# Editing a nanobody against a bdelloid DUF4773 protein

The target is a DUF4773 domain-containing protein from Bdelloidea.

Target sequence: MFYPFLFLIALNIATISSYETKPNWSGTFNVTPLCNRDVCCCLSGEVNVKEIAYFFMTLSGKLVGQCNGLSTFFLPAIKPSTFSTKLPIVGVMNLSEDSTLVTVESPLGTHCNGRAVRKS

Starting nanobody, numbered sequentially along the chain: QVQLQESGGGLVQAGGSLRLSCAASGSSYRILIMGWYRQAPGKEREFVATITDGGYTQYADSVKGRFTISRDNAKNTVYLQMNSLKPEDTAVYYCAVLARSRSNPDDDRGYWGQGTQVTVSS

Co-folded model of the target and the binder:
Amino acid sequence: MFYPFLFLIALNIATISSYETKPNWSGTFNVTPLCNRDVCCCLSGEVNVKEIAYFFMTLSGKLVGQCNGLSTFFLPAIKPSTFSTKLPIVGVMNLSEDSTLVTVESPLGTHCNGRAVRKS
Amino acid sequence: QVQLQESGGGLVQAGGSLRLSCAASGSSYRILIMGWYRQAPGKEREFVATITDGGYTQYADSVKGRFTISRDNAKNTVYLQMNSLKPEDTAVYYCAVLARSRSNPDDDRGYWGQGTQVTVSS
Repeated sequence: MFYPFLFLIALNIATISSYETKPNWSGTFNVTPLCNRDVCCCLSGEVNVKEIAYFFMTLSGKLVGQCNGLSTFFLPAIKPSTFSTKLPIVGVMNLSEDSTLVTVESPLGTHCNGRAVRKS
Repeated sequence: QVQLQESGGGLVQAGGSLRLSCAASGSSYRILIMGWYRQAPGKEREFVATITDGGYTQYADSVKGRFTISRDNAKNTVYLQMNSLKPEDTAVYYCAVLARSRSNPDDDRGYWGQGTQVTVSS
């Protein structure tokens, strides 16, 4: 009796451990305070990420701070198959394991880092 | 719509070189990204290299230092120079294009070529 019950638990554990989470980069994210707009060009408001043809994405949104007069951005990119990607000018973008949080490691220093949370 | 014309595949010995080309035609779209994916028998299609209309390039780690992507914006043509080829580079190579409608900036589309076979013999 006890041995068959442990066998069923082991099978369920093995099935669960074979799951792979995949990043979901697409959606709308709300920028949260982190980037110092007194000295940096910062994301503001909402960032929209659209998946195109499984392998591409486009990022768009608003800018504030030291952006040399720019107030919006548009960036076409390869949709990453991983939870981290390096984009031109932007730096390293990281997506949380549950795909709800994006952080940006700026090449200009941590005071220019970014953060955004999925609007759902 | 956008039509893609690929060329340059073939059979080559290991250590050899090939140059792939892909020309995109279609006046109603602006080409944002051009690049290459590949698919070996029994494997999923994988990213190889891309180049944006501003010239920013990205490469898969497996091809860095051996492959070079370039783009002629006047001809809307992307090239993949493949050097130091290995048997594991054997695959069908697909041109991939991300395009934006000139009349509707919310209309972005992806296009795939028919593929060109690259075979690297040992």

Nothing here was measured: all structures and binding effects are model predictions.

## 1. L32P

The L32P variant is a weaker predicted binder than the starting design, which remains the incumbent, or best design so far. In CDR1, the binder's L32 rests against target F74 and P76. The variant cannot be placed reliably on the target, perhaps because proline shortens the side chain and constrains the loop.

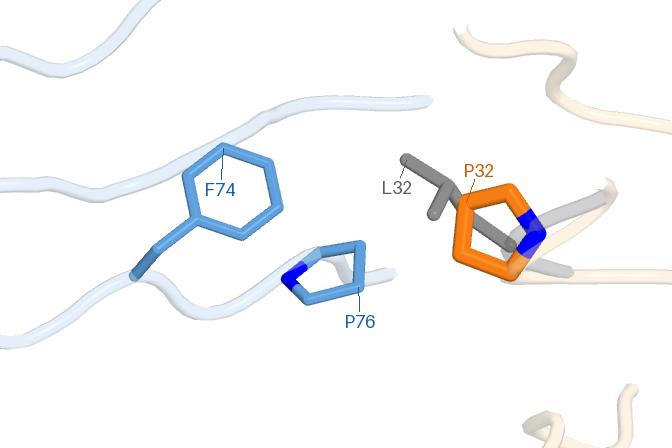
L32P overlaid on the incumbent's pose near target F74 and P76, with the old side chain gray, the new one orange and target residues blue. Dashes in these pictures mark polar contacts in a single prediction; the text counts only contacts that most of the models share.

## 2. V97I/L98Q

V97I/L98Q produces looser predicted binding than the incumbent. In CDR3, V97 only grazes target F56, while L98 lies against target I52 and F56. No dependable pose emerges. A polar glutamine plausibly suits that greasy patch poorly, though either edit could be responsible.

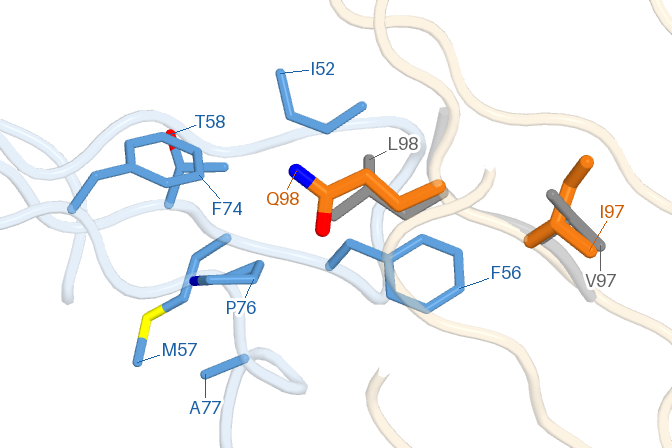
L98Q and V97I overlaid on the incumbent's pose near target I52 and F56.

## 3. A96Y/R100Y

For A96Y/R100Y, predicted binding is down. These CDR3 residues contact target F56 and F74, respectively, in the incumbent. Tyrosine may be too bulky to replace the alanine, but the variant's pose is uncertain and the two effects cannot be separated.

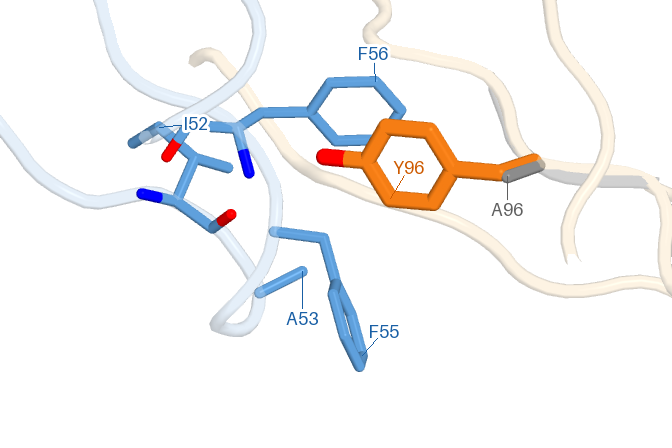
A96Y overlaid on the incumbent's pose near target F55 and F56.

## 4. Y56K

Bearing Y56K, the binder is expected to bind less strongly. Its CDR2 residue Y56 sits against target P88, and aromatic faces pair well with proline rings. A flexible, charged lysine offers no such face, which may be why the model settles on no clear pose.

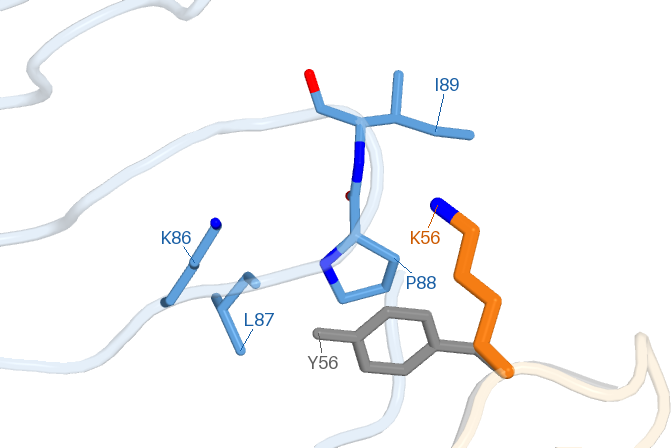
Y56K overlaid on the incumbent's pose near target K86 and P88.

## 5. I33Q/T50S

The I33Q/T50S variant is a weaker predicted binder than the incumbent. I33 in CDR1 touches target F56, P76 and A77, while T50 in CDR2 meets target I78. The new pose is unreliable. Both edits make the surface facing these nonpolar residues more polar, a likely cost.

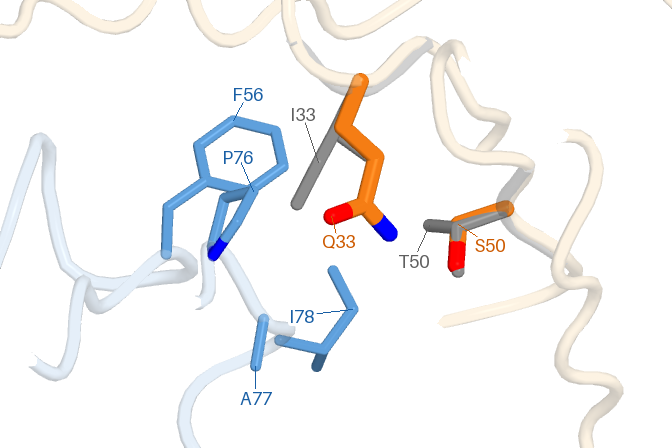
I33Q and T50S overlaid on the incumbent's pose near target F56, P76 and I78.

## 6. T52W/G54F

T52W/G54F produces tighter predicted binding, and both edits enter the new incumbent. Neither original CDR2 residue touches the target consistently. The binder's W52 now lies against target P76 and A77 and hydrogen-bonds to the P76 backbone, while its F54 reaches target P88. Binder L98 also picks up target P76. The rings appear to cover unused nonpolar surface, although their separate contributions are unknown.

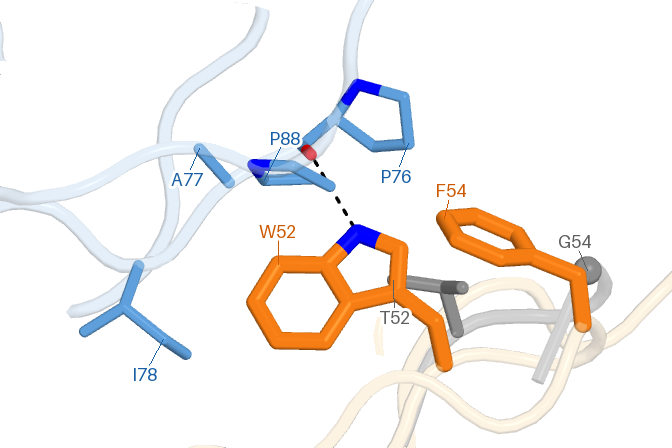
T52W and G54F beside target P76, A77, I78 and P88.

## 7. A96I/D108S

For A96I/D108S, predicted binding is up, and the pair is carried forward. In CDR3, A96 contacts only target F56, whereas I96 spans target F55 and F56. Position 108 merely brushes target I52, T58 and F74 both before and after. Fuller packing may help, as may removing a charge beside nonpolar residues; this variant cannot distinguish them.

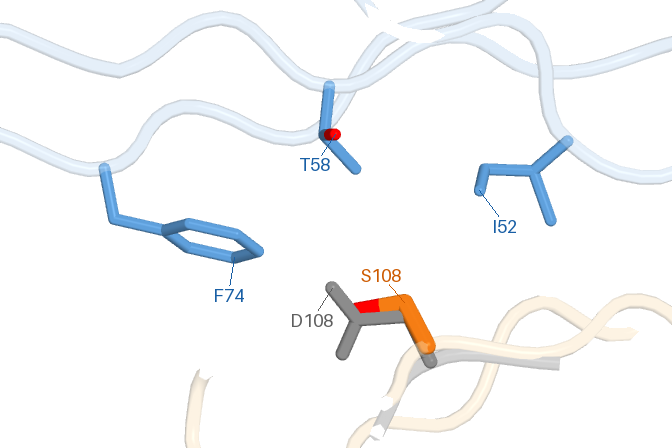
D108S beside target I52, T58 and F74.

## 8. T50P

Bearing T50P, the binder is predicted to bind much more strongly and becomes the incumbent. Proline keeps threonine's contact with target I78. Elsewhere in the binder, F47 gains target F55 and W52 gains target I78, while W112 loses target F55. Removing a hydroxyl and stiffening the backbone may seat the neighboring rings better, so an edit can matter without gaining a partner of its own.

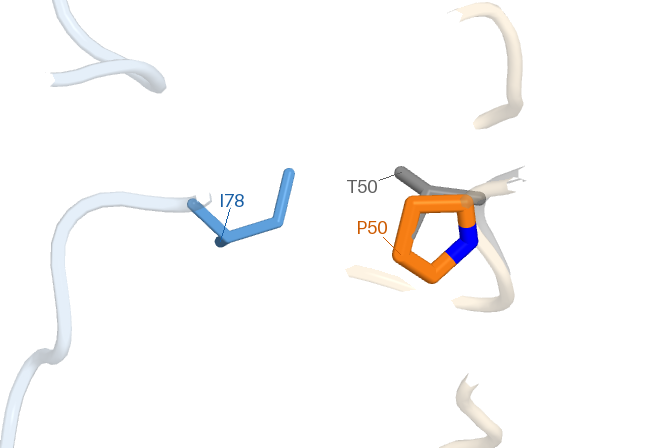
T50P beside target I78.

## 9. L98Y/R109F

The L98Y/R109F variant is a weaker predicted binder than the incumbent. Y98 retains leucine's contacts with target I52, F56 and P76 and adds target T58, and binder W112 regains target F55. Position 109 in CDR3 hardly reaches target I52 with either side chain. The added contacts do not explain the decline.

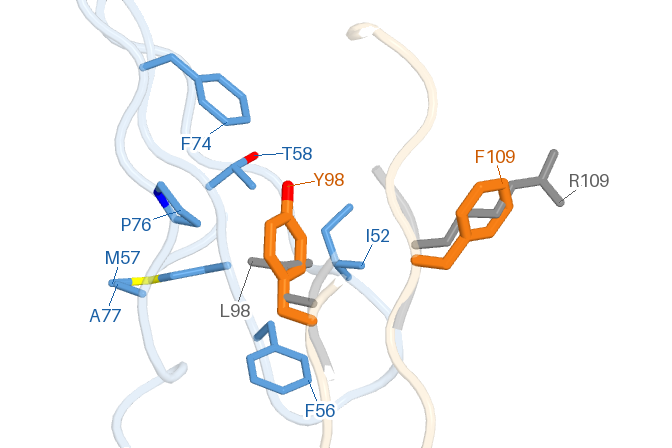
L98Y and R109F near target I52, F56, T58 and P76.

## 10. L32V/S108F

L32V/S108F produces much looser predicted binding. The shorter V32 keeps target P76 but loses target F74. Unlike serine, F108 presses against target I52, F74 and P76. Binder W112 regains target F55, but binder L98 loses target P76 and binder R100 loses target F74. The new ring may displace useful neighbors, though the valine could share the blame.

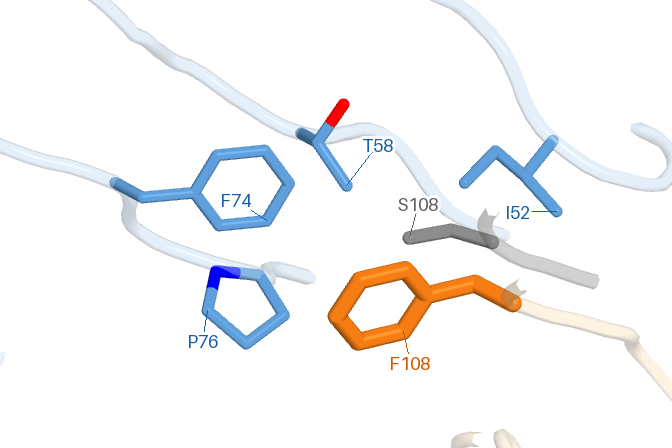
S108F beside target I52, F74 and P76.

## 11. F54M

For F54M, predicted binding is essentially flat, so the incumbent keeps F54. Methionine meets target P88 just as phenylalanine does, and binder W112 picks up target A53. This suggests that a sizable nonpolar side chain suffices here, aromatic or not.

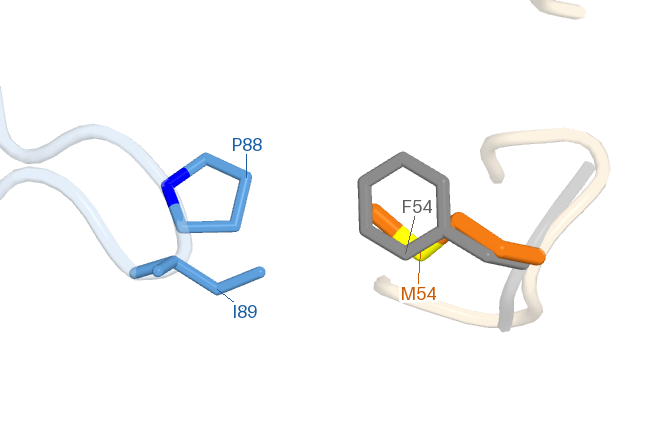
F54M beside target P88 and I89.

## 12. L98W

Bearing L98W, the binder is expected to bind far less strongly. Tryptophan adds target T58 and F74 to leucine's partners, target I52, F56 and P76. Touching more residues need not mean fitting better: the large, rigid ring may crowd a site that leucine already fills.

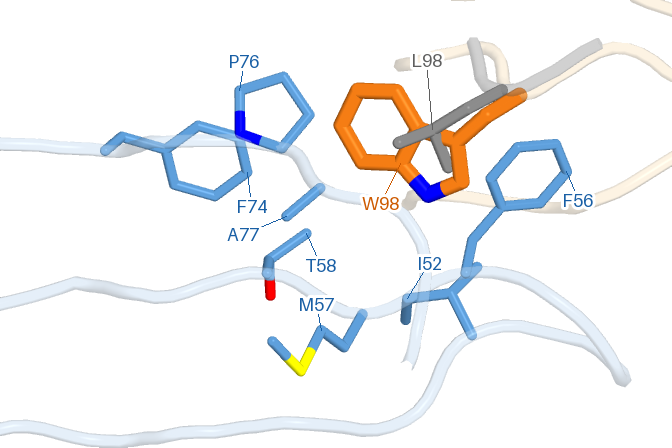
L98W among target I52, F56, T58, F74 and P76.

## 13. Y56F/R109I

The Y56F/R109I variant is a weaker predicted binder than the incumbent. The binder's ring at 56 still rests on target P88, and position 109 still only skims target I52. The contacts leave the loss unexplained; the tyrosine hydroxyl, the arginine or both may matter.

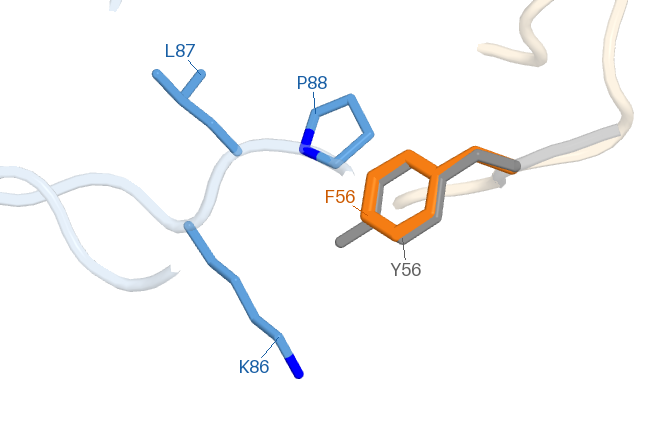
Y56F beside target K86, L87 and P88.

## 14. L32T/R100L

L32T/R100L produces looser predicted binding. Like valine, threonine at 32 holds target P76 but falls short of target F74, while L100 preserves arginine's contact with target F74. Lost reach at 32 is a plausible cause, though the paired edit prevents a firm assignment.

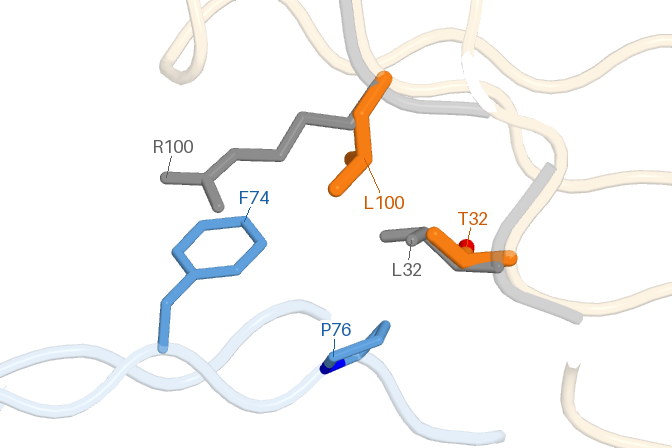
L32T and R100L beside target F74 and P76.

## 15. L32Y/I96L

For L32Y/I96L, predicted binding is down. Y32 still contacts target F74 and P76, and L96 still contacts target F55 and F56. With the partners unchanged, the contacts give no reason, although side-chain shape at either position may count.

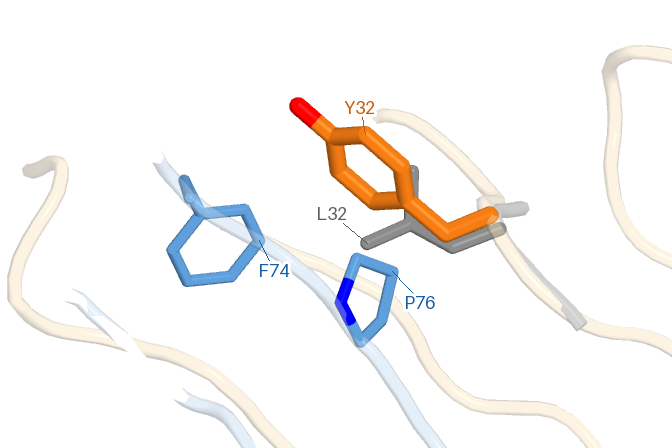
L32Y beside target F74 and P76.

## 16. L98Y/S108W

Bearing L98Y/S108W, the binder is predicted to bind much less strongly, and its pose becomes uncertain. In the incumbent, L98 sits against target I52, F56 and P76, and S108 lightly touches target I52, T58 and F74. Two large rings may compete for the space around target I52.

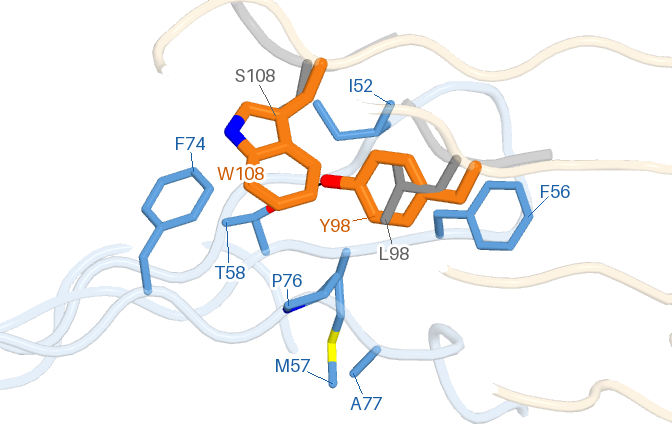
L98Y and S108W near target I52, F56, T58, F74 and P76.

## 17. I33Y

The I33Y variant is a far weaker predicted binder than the incumbent. There, I33 nestles among target F56, P76, A77 and I78, whereas the variant has no trustworthy pose. Considered alongside the glutamine variant, this suggests that the site favors a compact, nonpolar side chain.

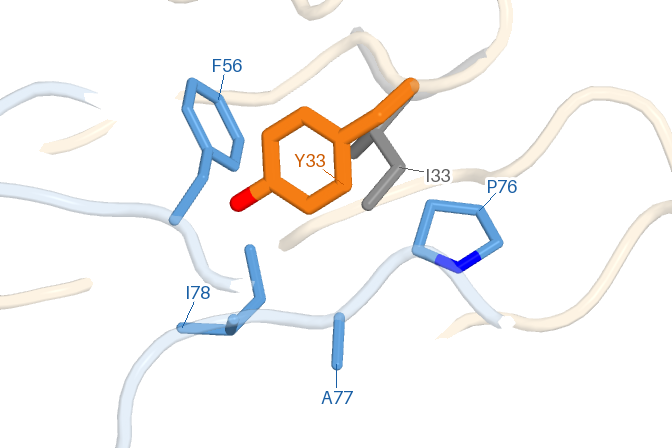
I33Y overlaid on the incumbent's pose near target F56, P76, A77 and I78.

## 18. G110L

G110L produces much looser predicted binding. In CDR3, G110 barely meets target I52, A53 and F56, while leucine lies against target A53, F55 and F56. Those contacts do not account for the drop. The loop may need glycine's backbone freedom or the room it leaves.

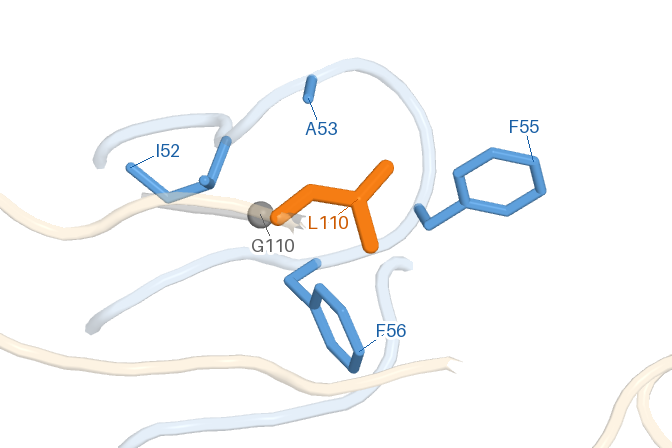
G110L beside target I52, A53, F55 and F56.

## What this target wants from a binder

The best design overall is variant 8, carrying T50P/T52W/G54F/A96I/D108S. It is predicted to bind far better than the starting nanobody, and its interface is modelled with confidence.

Final sequence: QVQLQESGGGLVQAGGSLRLSCAASGSSYRILIMGWYRQAPGKEREFVAPIWDFGYTQYADSVKGRFTISRDNAKNTVYLQMNSLKPEDTAVYYCIVLARSRSNPDDSRGYWGQGTQVTVSS

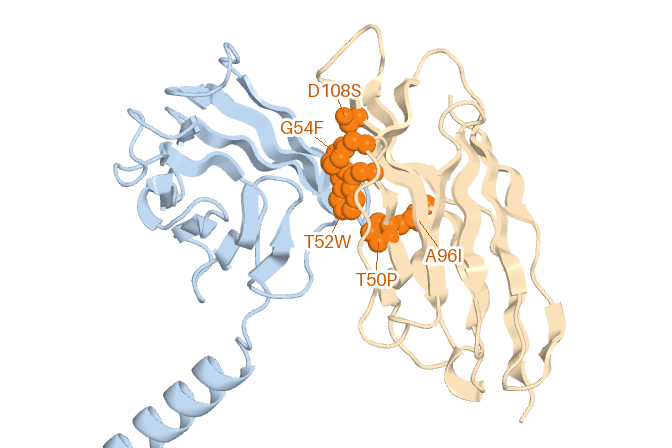
The final complex, with the target pale blue, the binder pale orange and the side chains that differ from the start as orange spheres.

The predictions favor closely fitted nonpolar packing. Binder L32, I33, I96 and L98 provide medium-sized aliphatic side chains against a patch formed by target I52, F55, F56, F74 and P76 through I78, with binder R100 also meeting target F74. The binder's framework residues Y37, R45 and F47 surround target F55, though none was varied.

In CDR2, the predictions favor proline at 50 against target I78 and tryptophan at 52, which combines packing with a hydrogen bond to the backbone of target P76. Against target P88, they favor phenylalanine or methionine at binder position 54 and tyrosine at 56. Binder Q58, also never varied, hydrogen-bonds to the backbone of target K86.

The predictions disfavor large rings at binder positions 33 and 98, lysine at 56, proline at 32 and leucine in place of G110. Less certainly, because the edits came in pairs, they argue against shortening L32, making 33 or 98 polar, enlarging S108 or making R109 hydrophobic. Added bulk is favored where CDR2 leaves target surface uncovered, while the already packed center appears to have little room for more.